# Fitting a helical minibinder to a mycobacterial DUF4189 protein

A tryptophan, with its broad, flat indole ring, is the landmark of this site on a DUF4189 domain-containing protein from Mycobacterium. It sits on a strand just after a pair of loop glycines, and the binder facing it is a helical protein of 70 residues. All structures and binding changes described here are computed, and none has been measured.

Target sequence: MPLHSAEAHTHKPVAHADQGSIAVVRPVPPSTRYGAIAVADNGAIGKAWRHRSRTDADQAALRQCGSPGCKVVSRFIGCGAVAHDGSVYHGGIGSTRPAAEQNAMTRLGGGWIVTWACN

Starting binder: MVDEFAYYIDRLAEAYRDKRLSGRDREETRQLMNELYEARDEYFDDPYSERRQEKAERVFEKIRRFLRRI

Computed backbone of the complex, before any changes:
């Protein structure tokens, strides 16, 4: 349910939280801010934070990334991070920078953090 | 300085792939890569900052010293 997150996540448009056996989309409270991190295989990176909607954050990250191959890999309402091991990269999310970084690293089983951002 | 970040990222990635590297040196490679990307993020945030430029140069020197040893 918790989709949210997430992040894409939830966070959802909303921050929140919403999570039931009903597929109810709830409006995100006005104070929620959204962030995104995009990467491309050529190493381009774009980051956005403190946007008022998921769509705005995604688009800003993609514009900053600036390459046709850019994809959003982290969508966050707290913090996001991107990890890489030389071959594959993954995004992560969490309520703090260390949590987002650990989330990204756990999915790879190693590697290093390429970038991070927080709202 | 941007070319230097790319150069050392490539050199550390090459080292990380080397199966002959000891586990201690592989972990040091990984740690240096973390430091390098952190310095790069800070540099991109304000390329005119002398402090951030100096941090990047210190990381480059650590990497050069490490690469000479392995």
């Amino acid at each position: 349910m918790p989709l949210h997150s997430a992040e894409a996540h939830t966070h959802k448009p909303v921050a929140h939280a919403d999570q039931g056996s009903i597929a109810v989309v709830r409006p995100v409270p006005p104070s929620t801010r959204y962030g995104a991190i995009a990467v491309a295989d050529n190493g381009a990176i774009g980051k956005a934070w403190r946007h008022r909607s998921r769509t705005d954050a995604d688009q800003a990250a993609l514009r900053q990334c600036g390459s046709p191959g850019c994809k959003v890999v982290s969508r966050f309402i707290g913090c996001g991070a991107v990890a890489h091991d030389g071959s594959v990269y993954h995004g992560g999310i969490g309520s703090t920078r260390p949590a987002a970084e650990q989330n990204a690293m756990t999915r790879l089983g190693g590697g290093w953090i390429v970038t991070w951002a927080c709202n | 300085m941007v070319d230097e970040f790319a150069y050392y990222i490539d050199r550390l990635a090459e080292a990380y792939r080397d199966k002959r590297l000891s586990g201690r040196d592989r972990e040091e490679t990984r740690q240096l890569m973390n430091e390098l990307y952190e310095a790069r993020d800070e540099y991109f945030d304000d390329p005119y900052s002398e402090r951030r430029q100096e941090k990047a140069e210190r990381v480059f020197e650590k990497i050069r010293r490490f690469l000479r040893r392995i």

In the starting model, the binder's Tyr16, on helix 1, rests against that tryptophan, the target's Trp112. Helix 2 supplies the rest of the interface through Arg30, Met33, Asn34, Tyr37 and Asp41. Every swap is made in the binder, and each mutant is built from and compared with the current lead, the best design so far.

## 1. Y37K

The binder's Tyr37 lies against the target's Trp112 and Val114. Swapping it for lysine is predicted to diminish binding sharply, and the mutant has no reliable docked position. A flexible, charged chain is probably a poor substitute for an aromatic ring on this nonpolar patch.

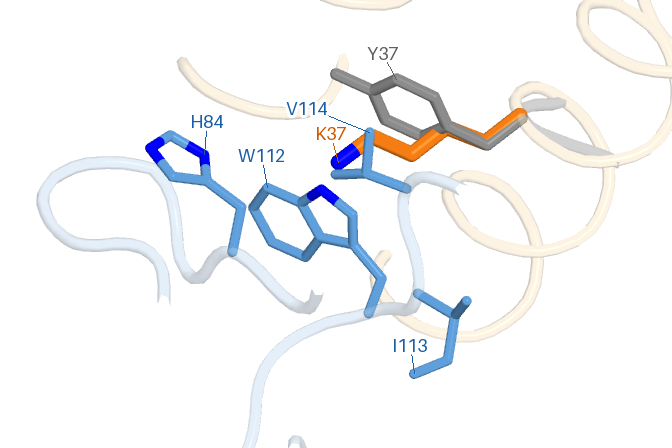
Y37K overlaid on the earlier pose near the target's Trp112 and Val114, with the old side chain gray, the new one orange and target residues blue. Only one of the repeated predictions is pictured each time, with dashes for its possible hydrogen bonds; a bond that most other predictions lack is treated as absent in the text.

## 2. R30S and Y37E

The binder's Arg30 touches the target's Gly111 and hydrogen-bonds to its backbone. It becomes serine, while Tyr37, the partner of Trp112 and Val114, becomes glutamate. The result is a large predicted loss, with no dependable pose. Serine may be too short, and glutamate brings charge to a greasy surface, but their effects cannot be separated.

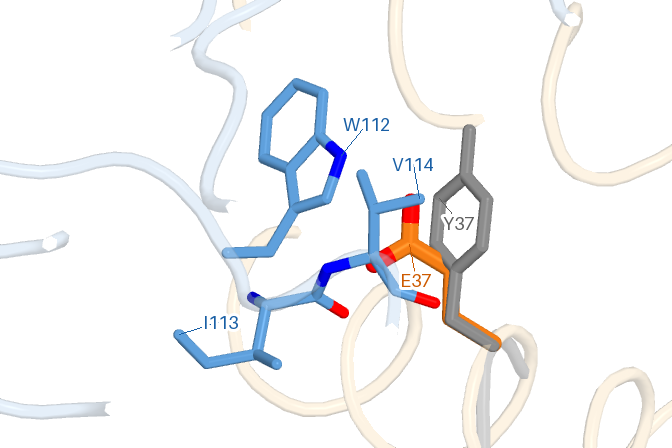
Y37E overlaid on the earlier pose beside the target's Trp112, Ile113 and Val114.

## 3. R30E and N34K

This mutant reverses the charge of Arg30, next to the target's Gly111, and puts lysine in place of Asn34, which touches Trp112 and hydrogen-bonds to the Ile113 backbone. Predicted binding falls steeply, and the complex cannot be placed with confidence. Lysine may be too long to sit so near the strand, though either swap could be responsible.

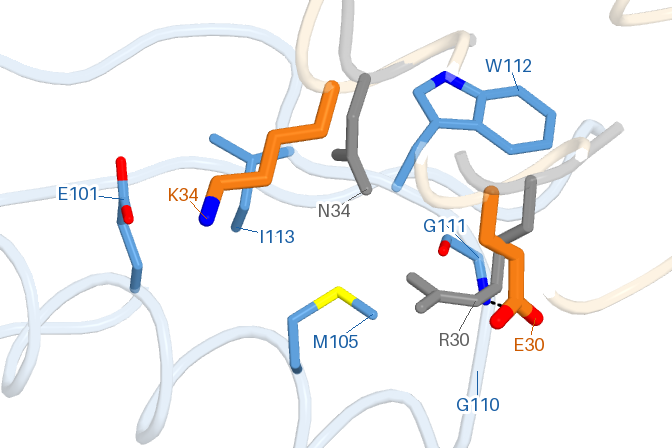
R30E and N34K with the target's Gly110, Gly111, Trp112 and Ile113.

## 4. R30N

Arg30, the binder's link to Gly111, now changes alone to asparagine. This is predicted to diminish binding greatly and leaves the pose uncertain. Asparagine can form hydrogen bonds, so the likely problem is that it cannot reach the target's loop.

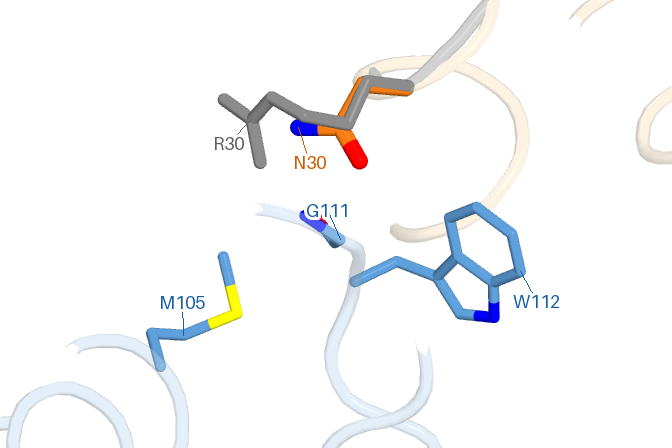
R30N overlaid on the earlier pose near the target's Met105, Gly111 and Trp112.

## 5. R30M and M33Q

Methionine replaces Arg30 at the target's Gly111, and glutamine replaces Met33, which leans on Trp112. A large predicted loss follows, without a trustworthy pose. The pair removes a polar tip that could bond to backbone and adds one against the indole, and either change may be costly.

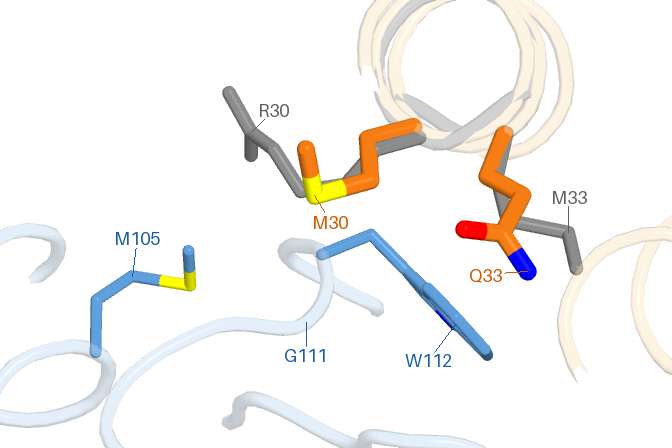
R30M and M33Q overlaid on the earlier pose near the target's Met105, Gly111 and Trp112.

## 6. E54R

Glu54, on the binder's helix 3, has no lasting contact with the target. Arginine here is predicted to boost binding, and the mutant becomes the current lead. Arg54 also stays clear of the target, although the binder's Arg30 now touches Gly110 too. The effect is presumably indirect, perhaps through overall charge or the way the helices settle.

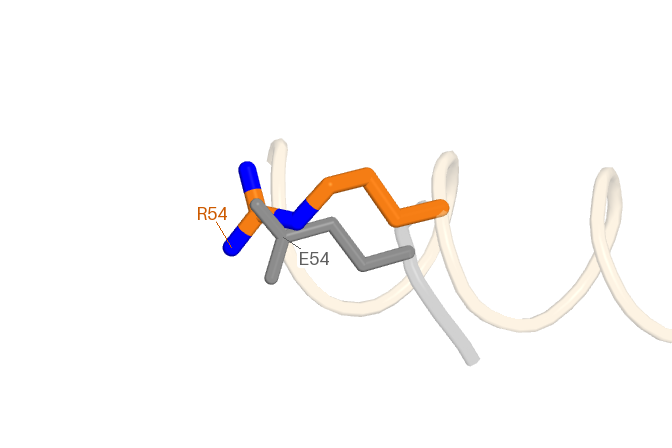
E54R, with no target residue near enough to be drawn.

## 7. R30E

In the current lead, Arg30 lies along the target's Gly110 and Gly111 and bonds to the Gly111 backbone. Glutamate in its place gives a predicted loss. Yet Glu30 keeps the same contacts, so they do not explain the drop. The pose does survive, unlike with asparagine, which suggests that a long polar side chain of either charge can reach this loop.

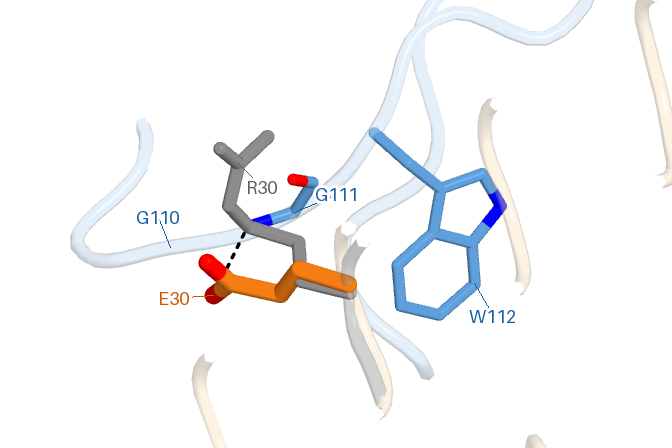
R30E, with the old binder overlaid on the new pose, beside the target's Gly110, Gly111 and Trp112.

## 8. N34I and Y37V

Isoleucine replaces Asn34, which meets the target's Trp112 and the Ile113 backbone, and valine replaces Tyr37, which covers Trp112 and Val114. Together they are predicted to diminish binding severely, and no convincing pose emerges. Being hydrophobic is apparently not enough: valine covers far less surface than tyrosine, and isoleucine's side chain cannot hydrogen-bond.

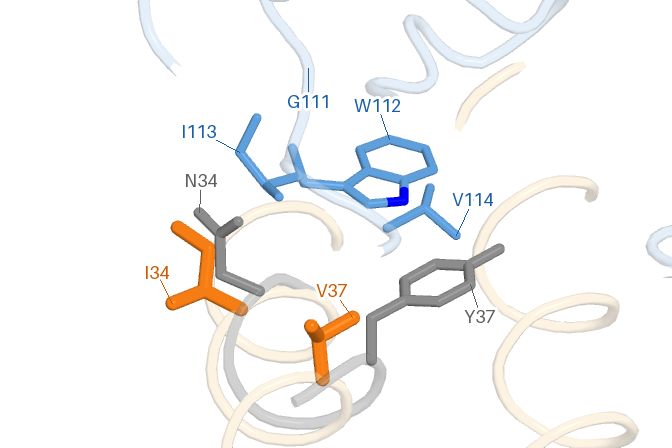
N34I and Y37V with the target's Gly111, Trp112, Ile113 and Val114.

## 9. R30E and N34T

Arg30, at the target's glycine pair, again becomes glutamate, while Asn34, at Trp112 and Ile113, becomes threonine. The combination yields a predicted gain and takes over as the current lead, with Arg54 retained.

Glu30 holds the loop contacts, and Thr34 keeps the Ile113 backbone bond but no longer touches Trp112. Elsewhere, the binder's Tyr16 reaches Gly86 and its Glu38 forms a salt bridge with Arg97, while Asp41 stops pressing against Thr115 but stays hydrogen-bonded to it. Since R30E alone was a predicted loss on the same lead, threonine makes the difference, at least alongside Glu30. Its compact side chain may let the helix settle differently.

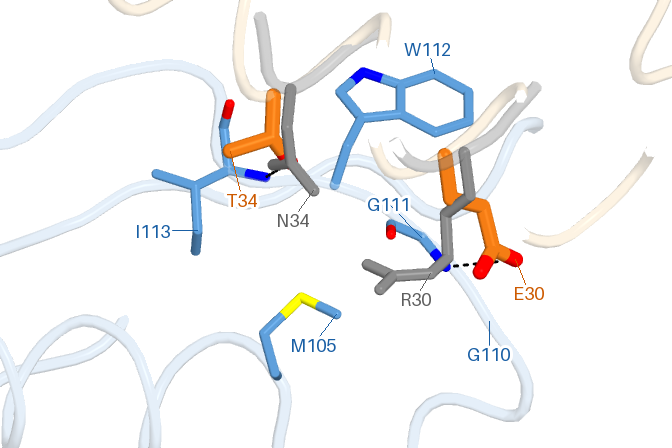
R30E and N34T with the target's Gly110, Gly111, Trp112 and Ile113.

## 10. D41E and Y43F

The binder's Asp41 forms a salt bridge with the target's Lys47 and a hydrogen bond with Thr115, while Tyr43, also on helix 2, makes no persistent contact. Changing them to glutamate and phenylalanine is predicted to diminish binding. Glu41 keeps the same partners and Phe43 gains none, so the cause is unclear. Glutamate's extra flexibility or the missing tyrosine hydroxyl could contribute.

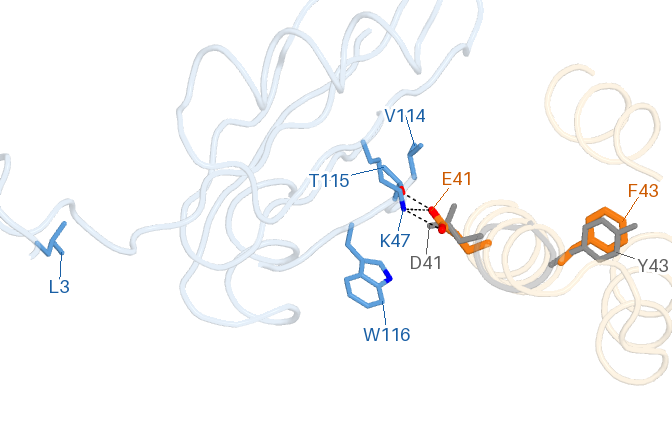
D41E and Y43F with the target's Lys47, Val114, Thr115 and Trp116.

## 11. T29V and R40K

On helix 2, Thr29 has no regular target partner and Arg40 only grazes the target's Ile45. Valine and lysine in these places bring a predicted gain, and both are carried into the current lead. Neither new residue holds a target contact, and the binder's Thr34 even loses its bond to Ile113. The contacts offer no explanation, and neither swap can be credited alone.

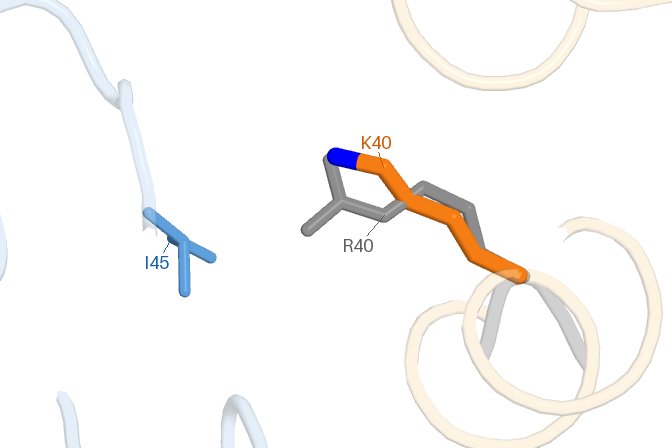
R40K near the target's Ile45.

## 12. Y16E and D41E

Glutamate replaces both Tyr16, which rests on the target's Gly86 and Trp112, and Asp41, the partner of Lys47 and Thr115. The predicted loss is large, and the binder finds no reliable placement. Glu41 was compatible with a pose in mutant 10, so suspicion falls mainly on Glu16, which gives up a ring and brings negative charge near the target's Asp85.

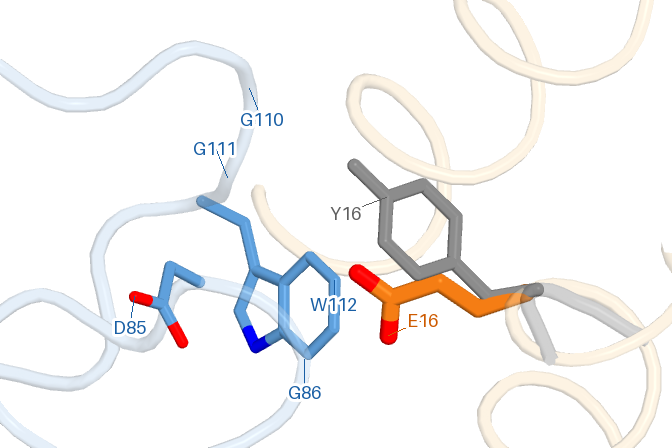
Y16E overlaid on the earlier pose near the target's Asp85, Gly86 and Trp112.

## 13. E38L

The binder's Glu38 pairs with Arg97, on a target helix. Swapping it for leucine is predicted to diminish binding. Leu38 merely brushes Arg97, Ile113 and Trp116; meanwhile Thr34 regains its Ile113 bond and Tyr16 leaves Gly86. Light nonpolar contact and a restored hydrogen bond apparently do not repay the lost salt bridge.

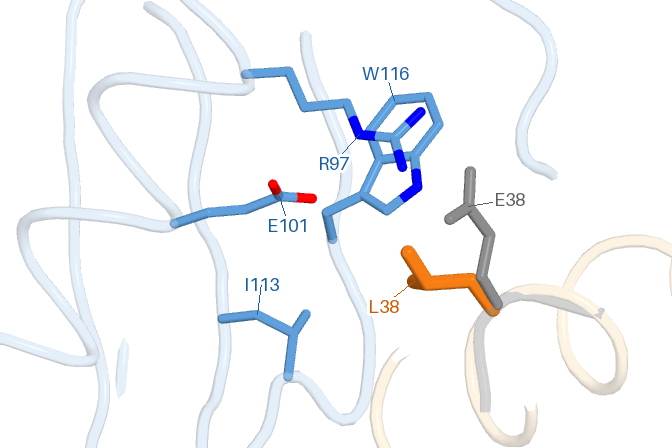
E38L, with the old binder overlaid on the new pose, near the target's Arg97, Ile113 and Trp116.

## 14. V2A and E50R

Val2 on helix 1 and Glu50 on helix 3, both off the interface, become alanine and arginine. Predicted binding is essentially unchanged, so the current lead stays. Neither new residue engages the target. Mutant 6 also put arginine in place of a helix 3 glutamate, so added positive charge does not look like a general recipe.

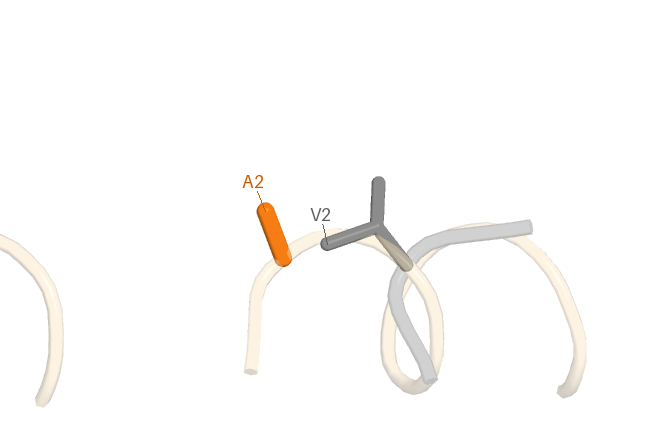
V2A, with no target residue within drawing range.

## 15. E30I and D41T

Isoleucine replaces Glu30 at the target's Gly110 and Gly111, and threonine replaces Asp41 at Lys47 and Thr115. This produces a heavy predicted loss and no credible pose. Isoleucine has no polar tip and threonine no charge, so the helix probably loses anchorage at both ends of its contact face.

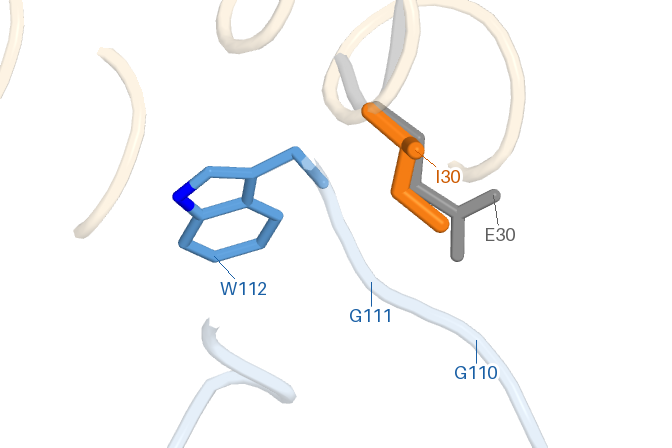
E30I overlaid on the earlier pose beside the target's Gly110, Gly111 and Trp112.

## 16. Y37K and E38K

Lysines replace Tyr37, on the target's Trp112 and Val114, and Glu38, opposite Arg97. They are predicted to diminish binding drastically, leaving the docking unresolved. Y37K alone did the same to the starting design. Lys38 may add repulsion from Arg97, but this mutant cannot show that.

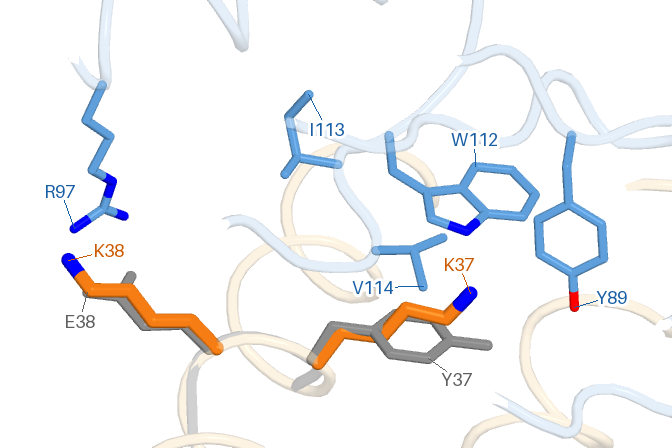
Y37K and E38K overlaid on the earlier pose near the target's Arg97, Trp112 and Val114.

## 17. M33I and D41S

Met33, against the target's Trp112, becomes isoleucine, and Asp41, bonded to Lys47 and Thr115, becomes serine. Here the predicted loss is large and the pose indeterminate. Serine cannot form the salt bridge, and branched isoleucine may fit the indole poorly; the share of each is unknown.

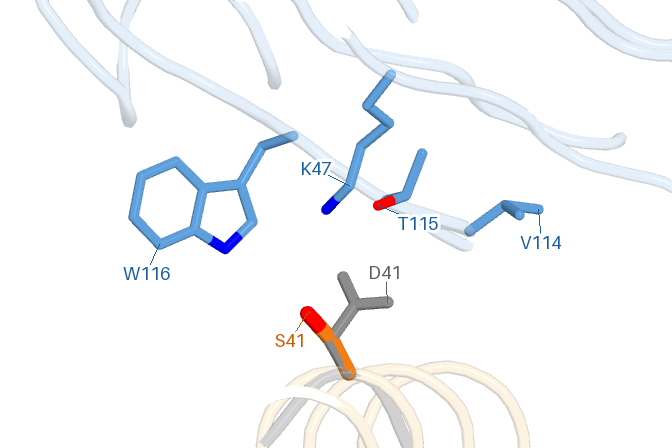
D41S overlaid on the earlier pose near the target's Lys47, Val114, Thr115 and Trp116.

## 18. M33V

Met33 alone changes, presenting valine to the target's Trp112. The swap is predicted to diminish binding strongly, and no dependable pose remains. Methionine's long, flexible, nonpolar chain probably molds to the ring in a way that short, branched valine cannot. That reading also fits the mutants containing branched Ile33 and polar Gln33.

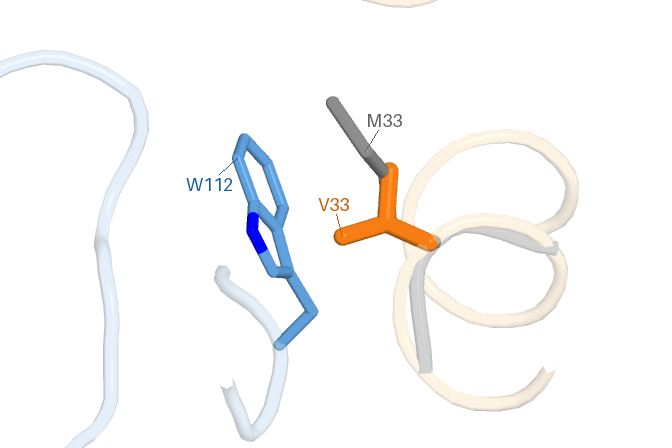
M33V overlaid on the earlier pose beside the target's Trp112.

## The final design

The best design is mutant 11, which carries T29V, R30E, N34T, R40K and E54R. Its interface is modelled with confidence, and it shows a large predicted gain over the start.

Final binder: MVDEFAYYIDRLAEAYRDKRLSGRDREEVEQLMTELYEAKDEYFDDPYSERRQRKAERVFEKIRRFLRRI

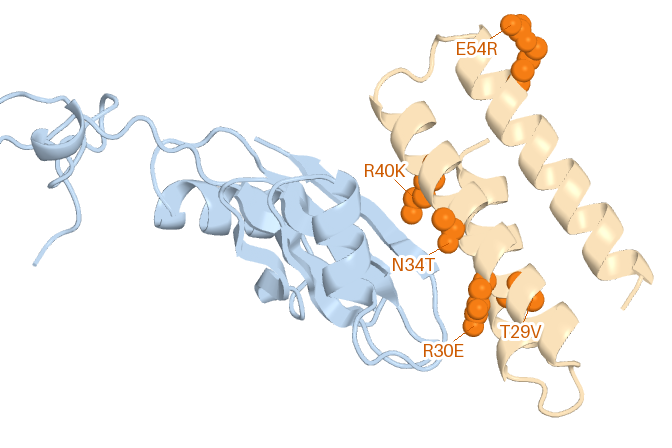
The whole final complex, with the target pale blue, the binder pale orange and the side chains that differ from the start shown as orange spheres.

## What this target wants

The predictions favor surrounding the target's Trp112 with large side chains that offer nonpolar surface: the binder's Tyr16, which also meets Gly86, Met33, and Tyr37, which also covers Val114. The evidence is most direct at 33 and 37, where single swaps were tested.

Around this core, they favor polar anchors. Binder position 30 appears to need a long polar side chain to reach the Gly111 backbone, and glutamate there does best with a compact threonine at 34. Acidic residues suit the target's basic ones, with Glu38 facing Arg97 and Asp41 facing Lys47 and Thr115. Val29, Lys40 and Arg54 accompany predicted gains without a clear interface role.

The predictions argue against charges at 16 or 37, short branched residues at 33 or 37, short or nonpolar residues at 30, and removing the acid at 38 or 41, although several of these warnings rest on paired swaps.